The target is an Hpt domain-containing protein from Silvibacterium.

Target sequence: MTDPTAQEKIAQALRGIWISSRATLEERISVLTQAGQALAAGTLDDSLRQQAESAAHKLAGVLGTFGMPRGSALASQLEQALGNEKSNDRHAEVQQWLVELREEMAAQDRRCA

Starting binder: SPEEAIKLIKKLLELLKQLIPARESLKRFYGDIEDDEDDEDNEDDEKLYKKLKKVLKERAKEAAKVLKEVIKLL

The two are predicted to dock like this:
């Protein structure tokens, strides 16, 4: 009774949703990038910190929904680091996590192409 | 046949392994939308949430179909 066509249609729908939502996801990554740059410069204020924490939180949820556990975990690490006022000395980790997150995004872009 | 039942049980487990974490992640993204039906400030997020929720609903339907087939073979 299992319908292989149904599974393929579900997978195609997820790929379509990824493609159509990619610009919104990039905007959230851009907020994280700006927060990471501000962290490195010692200029991260509470407003950008809160925006970055919210963006990372939503990214973690969305990427997990797309079945991207590594991307979701990276977003969670960014949420914790950027939302914590005591993270000033972690800017190198934040930059590395952003690099890895973009790599996960690129890998998903290729799977959806 | 026992072989058919084992295949279907394995498929059901795989579907649930995908569905359960994805549903928890969807709650993290937007929460359980049943409690928040009208939020104009999150229009783009609400559209994305609804699309993803619909896909997860289709996965749940597929899992239910597989479960019914397992029960027929028992």
């Amino acid at each position: 009774m299992t319908d292989p066509t149904a599974q393929e249609k579900i997978a195609q729908a997820l790929r379509g949703i990824w493609i159509s939502s990619r610009a919104t996801l990039e905007e959230r990554i851009s907020v994280l990038t700006q927060a990471g740059q501000a962290l490195a410069a010692g200029t991260l204020d509470d407003s950008l910190r809160q925006q970055a924490e919210s963006a990372a939180h939503k990214l973690a949820g969305v990427l997990g929904t797309f079945g991207m556990p590594r991307g979701s975990a990276l977003a969670s690490q960014l949420e914790q680091a950027l939302g914590n006022e005591k993270s000033n000395d972690r800017h190198a980790e934040v930059q590395q996590w952003l690099v890895e997150l973009r790599e996960e995004m690129a890998a998903q872009d290729r799977r959806c192409a | 046949s026992p072989e058919e039942a084992i295949k279907l049980i394995k498929k059901l487990l795989e579907l649930l392994k995908q569905l359960i974490p994805a549903r928890e992640s969807l709650k993290r993204f937007y929460g359980d939308i049943e409690d928040d039906e009208d939020d104009e400030d999150n229009e783009d997020d609400e559209k994305l949430y609804k699309k993803l929720k619909k896909v997860l609903k289709e996965r749940a339907k597929e899992a239910a179909k597989v479960l019914k087939e397992v029960i027929k073979l028992l």

Every structure and binding outcome here comes from computation, and none has been measured.

## Position 29

Is F29E a predicted gain, loss or wash? A large loss. In the starting design, our first baseline, the binder's Phe29 rests against the target's Lys58, Gly61 and Val62. With glutamate, no reliable bound arrangement emerges. The likely reason is that a broad, nonpolar ring suits this patch, while a charged group is costly to bury.

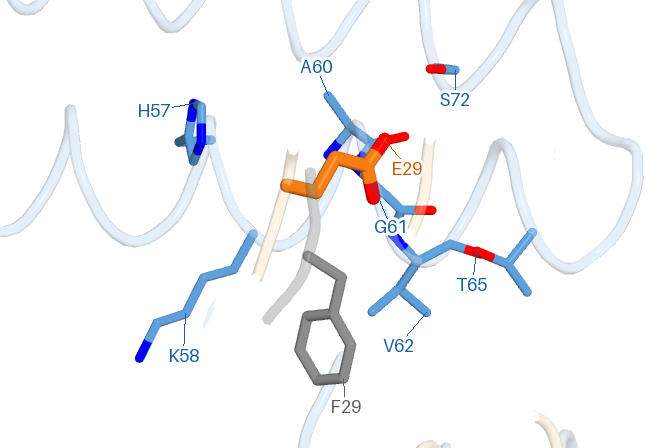
F29E overlaid on the earlier pose near the target's Lys58, Gly61 and Val62, with the old side chain gray, the new one orange and target residues blue. The close-ups each come from a single predicted structure, whose polar contacts are dashed; the discussion ignores those that don't recur across predictions.

## Position 28

What would you anticipate from R28Y? A predicted improvement. The binder's Arg28 forms a salt bridge with the target's Glu79 and a hydrogen bond with Ser76. Tyrosine gives these up but hydrogen-bonds to Glu79 and His57, keeping the backbone bond to His57 and the packing against His57, Ala60 and Gly61. A rigid ring with a polar tip probably fits these small residues better than a flexible arginine. R28Y joins the baseline.

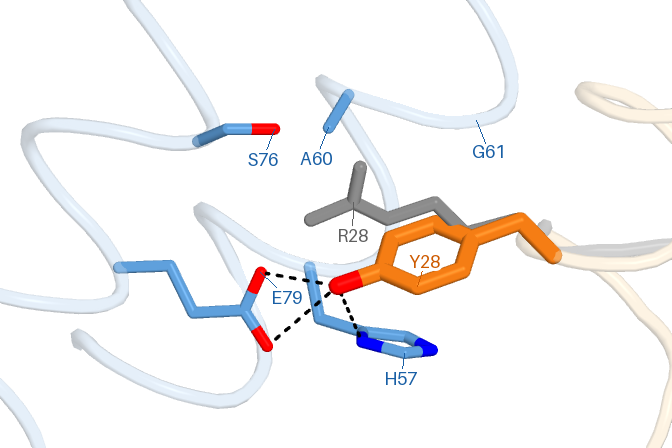
R28Y beside the target's His57, Ala60, Gly61, Ser76 and Glu79.

## Positions 26, 44 and 56

Is L26I+D44N+L56K positive, negative or null for predicted affinity? Strongly negative, with no dependable pose. In the baseline, Leu26 packs against the target's Thr65 and shares a backbone hydrogen bond with it, Leu56 grazes the same residue, and Asp44 has no lasting contact. Changed branching or a new charge near Thr65 could be responsible, but the mutations can't be separated.

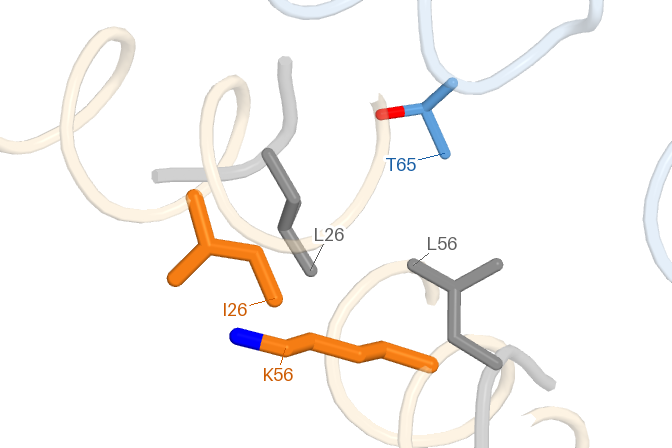
L26I and L56K around the target's Thr65.

## Positions 25, 26 and 36

True or false: S25N+L26N+D36E is predicted to outperform the baseline? False, it falls far short and finds no convincing placement. The binder's Ser25 normally sits against the target's Gly61, Gly64 and Thr65, while Asp36 has no steady partner. Making Leu26 polar plausibly spoils its packing on Thr65, though the other mutations may contribute.

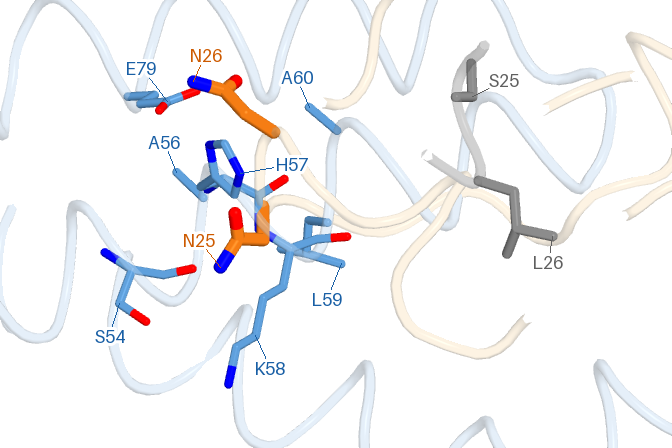
S25N and L26N overlaid on the earlier pose, with the target's His57, Lys58 and Ala60 among the residues drawn.

## Positions 25, 36 and 69

Is S25N+D36E+E69Q bad news for predicted binding? Yes, very. The binder's Asn25 keeps the target's Gly64 but loses Gly61 and Thr65. Glu36 makes no steady contact, and Gln69 turns a glancing touch on the target's Met1 into packing and a hydrogen bond to its backbone. The lost packing may matter, but no single mutation can be blamed.

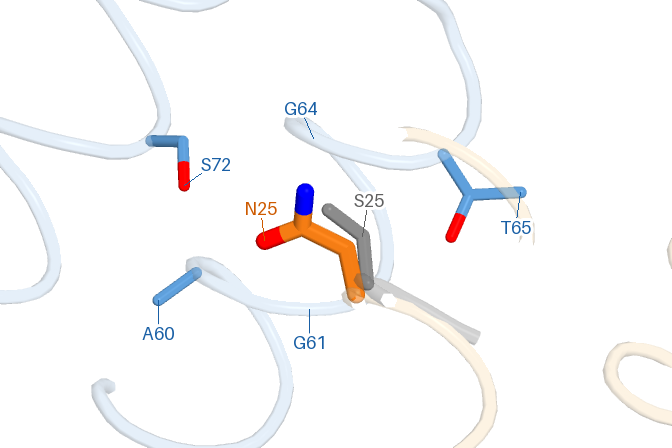
S25N near the target's Gly61, Gly64 and Thr65.

## Positions 45, 52 and 59

Does D45E+L52V+R59K come out better, worse or tied in the prediction? Much worse, with no trustworthy pose. The baseline's Asp45 forms salt bridges with the target's Arg28 and Lys58, Leu52 nestles against Ile17, Thr65 and Phe66, and Arg59 lies on Ile10. Each swap preserves chemical character but alters reach, so fit may be the trouble at any of these sites.

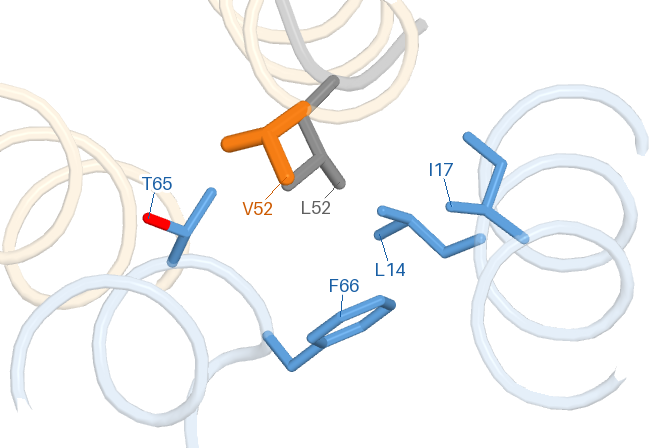
L52V overlaid on the earlier pose by the target's Leu14, Ile17, Thr65 and Phe66.

## Positions 7, 58 and 59

Gain, loss or wash for K7R+E58M+R59Q? A predicted gain. The binder's Met58 keeps glutamate's contact with the target's Ile10 and adds Lys9. Gln59 also stays on Ile10, and position 7 has no steady contact before or after. Methionine plausibly suits isoleucine and the carbon stem of lysine, but credit belongs to the trio, and all three enter the baseline.

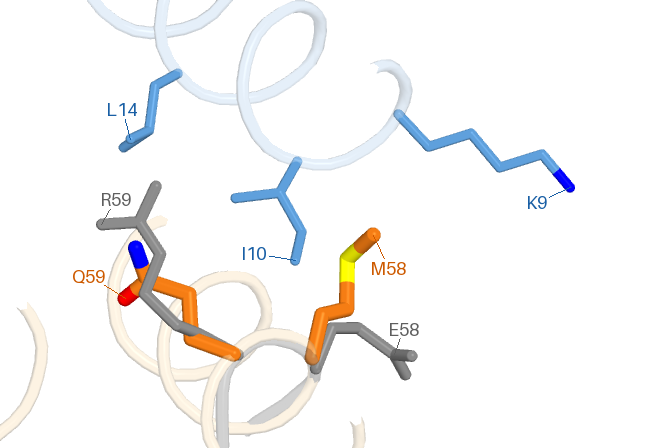
E58M and R59Q against the target's Lys9, Ile10 and Leu14.

## Positions 26, 29 and 59

If you tried L26I+F29T+Q59D, what would you expect? A steep decline in predicted binding, and no credible pose emerges. The mutations reshape the binder's contact with the target's Thr65, remove the ring covering Gly61 and Val62, and put a charge by Ile10. Losing Phe29 is a reasonable suspect given F29E, although L26I has also featured in a large drop.

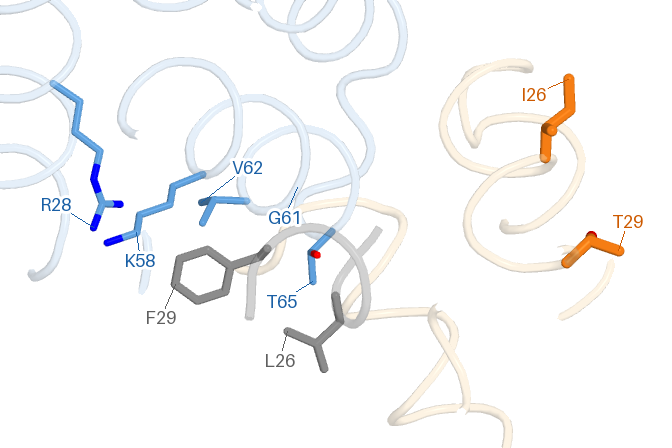
F29T and L26I overlaid on the earlier pose near the target's Lys58, Gly61, Val62 and Thr65.

## Position 32

How does D32G rate for predicted affinity? Positive, most likely. The binder's Asp32 has no steady contact, whereas Gly32 makes a backbone hydrogen bond with the target's His57. The binder's loop residue Asp36 also gains a hydrogen bond to Ser54 and a salt bridge to Lys58, while Leu48 loses touch with Val62. Glycine's flexibility may let the end of the first helix and the loop settle against the target. D32G joins the baseline.

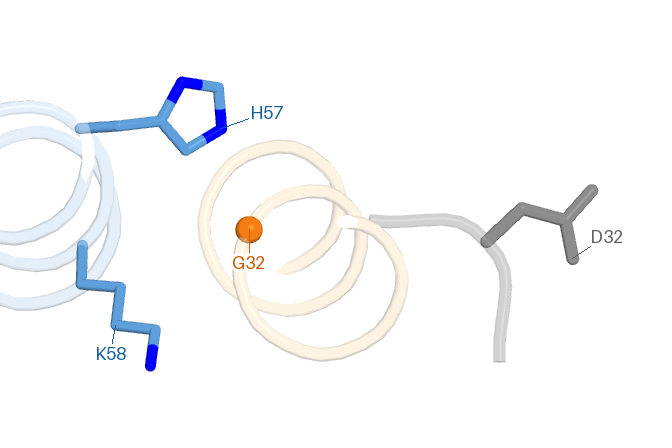
D32G by the target's His57 and Lys58, with the old binder overlaid on the new pose.

## Positions 36, 51 and 69

True or false: D36E+K51Q+E69Q beats the baseline in predicted binding? False, the two roughly tie, so the baseline stays. The binder's Glu36 still engages the target's Ser54 and Lys58, and Gln51 packs on Ile17 as lysine does. Gln69 drops the packing and hydrogen bond that Glu69 now makes with Met1. Gly32's bond to His57 also disappears, suggesting that this bond alone doesn't explain glycine's benefit.

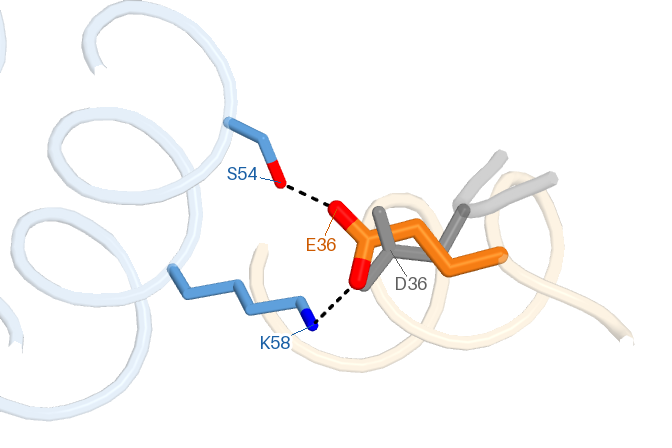
D36E beside the target's Ser54 and Lys58.

## Position 69

Is E69Q on its own bad news for predicted binding? No, it's neither good nor bad, and Glu69 stays. The binder again loses its contacts with the target's Met1. That residue sits at a probably mobile chain end, where a hydrogen bond may be worth little.

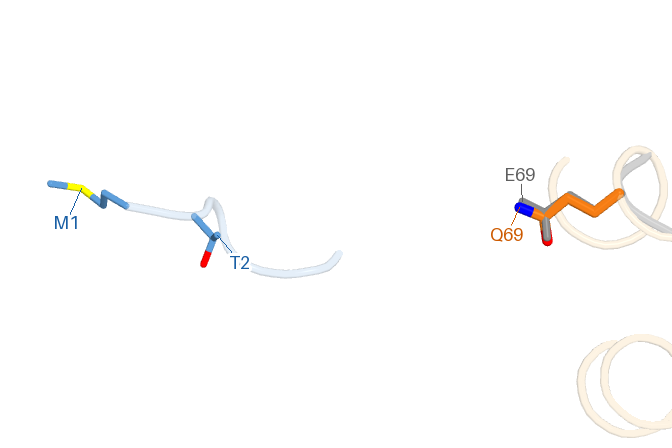
E69Q near the target's Met1 and Thr2.

## Leucine at position 29

Better, worse or tied: where does the prediction put F29L? Far worse. The binder's Leu29 touches the same target residues as phenylalanine, Lys58, Gly61 and Val62, while Ser25 picks up Thr65 and Leu48 regains Val62. These contacts don't explain the drop. Taken with F29E, it suggests that the site needs the ring's size or flatness as well as its nonpolar character.

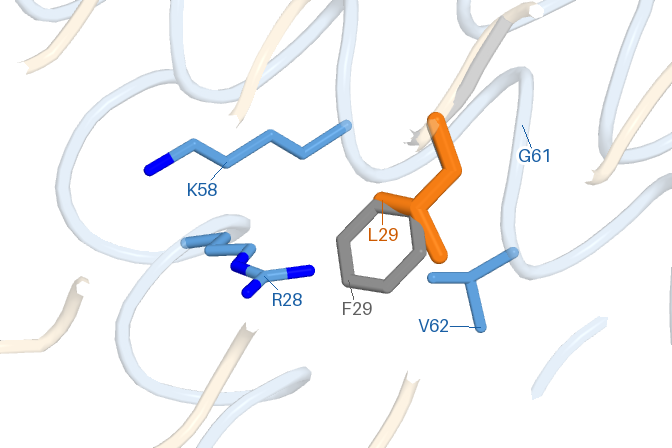
F29L against the target's Arg28, Lys58, Gly61 and Val62.

## Positions 25, 42 and 69

Does S25N+N42Y+E69Q look like a gain, a loss or a wash? A large predicted loss, with no reliable pose. The baseline's Ser25 lies against the target's Gly61 and Gly64, and Asn42 just brushes Lys58. Since E69Q alone is neutral, suspicion falls on added bulk at 42 or 25, or on the combination.

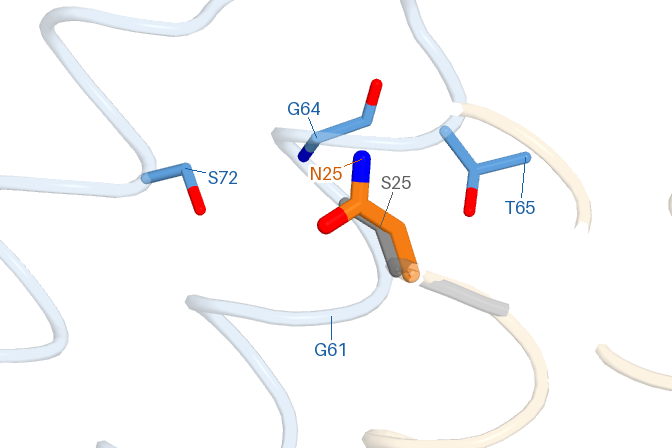
S25N by the target's Gly61, Gly64, Thr65 and Ser72.

## Positions 25, 34 and 51

What should we anticipate from S25N+E34M+K51Q? Essentially no change in predicted binding, so the baseline holds. The binder's Asn25 keeps the target's Gly61 and Gly64, Gln51 keeps Ile17, and Leu48 regains Val62. Position 34 has no steady contact either way. Asparagine can evidently fit at 25, so its earlier losses probably depend on the accompanying residues.

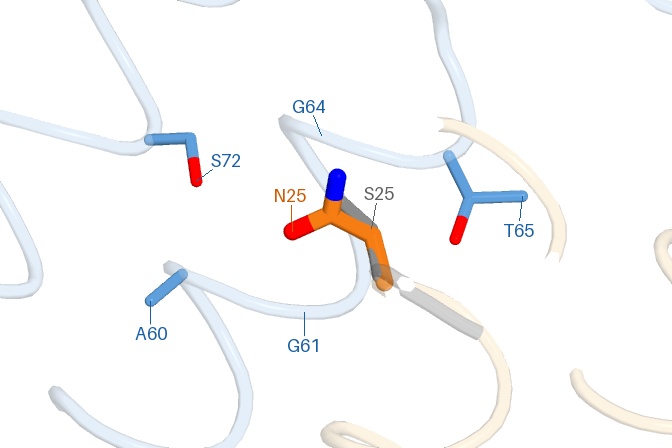
S25N alongside the target's Ala60, Gly61, Gly64 and Thr65.

## Position 7

Would you rate R7L positive, negative or null for predicted affinity? Null, most likely, and Arg7 stays. This binder residue only skims the target's Met1, and leucine makes no steady contact. That hints that the earlier gain from K7R+E58M+R59Q owes more to positions 58 and 59.

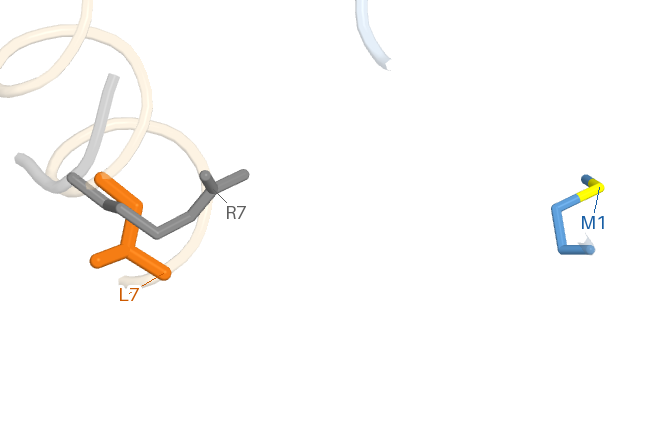
R7L near the target's Met1.

## Positions 51, 54 and 69

True or false: K51Q+K54A+E69Q is expected to bind better than the baseline? False, they come out about level, and nothing is carried forward. The binder's Gln51 holds the target's Ile17, position 54 has no steady partner, and Gln69 releases Met1. Ser25 gains Thr65 and Leu48 gains Val62, with no evident net benefit.

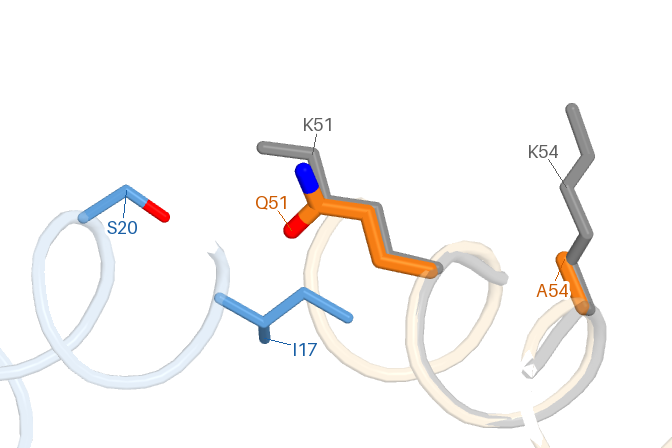
K51Q and K54A near the target's Ile17 and Ser20.

## What this target wants

The best design overall carries K7R+R28Y+D32G+E58M+R59Q. It is predicted to bind far better than the start, with a confidently modelled interface.

Final binder: SPEEAIRLIKKLLELLKQLIPARESLKYFYGGIEDDEDDEDNEDDEKLYKKLKKVLKMQAKEAAKVLKEVIKLL

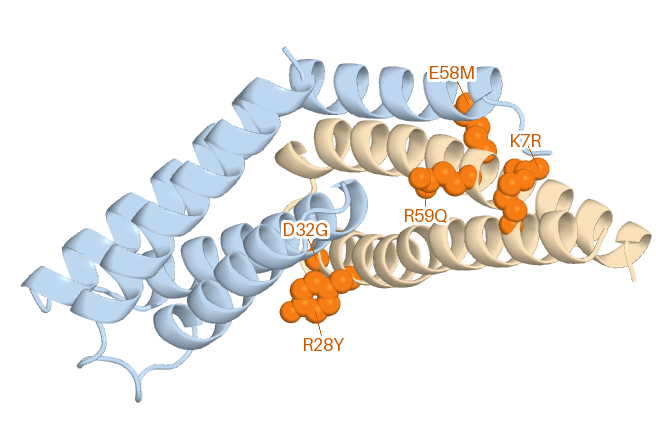
The final complex, with the target pale blue, the binder pale orange and side chains that differ from the start as orange spheres.

On the binder's first helix, the predictions favor phenylalanine at 29 over the target's Gly61 and Val62, tyrosine at 28 reaching His57 and Glu79, and glycine at 32. In the loop, either acidic residue at 36 can pair with the target's Ser54 and Lys58.

On the second helix, they favor methionine at 58 and glutamine at 59 against the target's Ile10, though these are only tested as part of a group. Keep the binder's Leu26 and Leu52 around the target's Thr65, and Asp45 by its Arg28 and Lys58, with the caveat that the losses there also involve several mutations. Binder positions 7, 34, 51, 54 and 69 look more forgiving.

Above all, the predictions argue against replacing Phe29 with a charged or smaller side chain, even leucine. They also suggest caution with asparagine at 25 and tyrosine at 42, and give little reason to chase contacts at the target's N-terminus.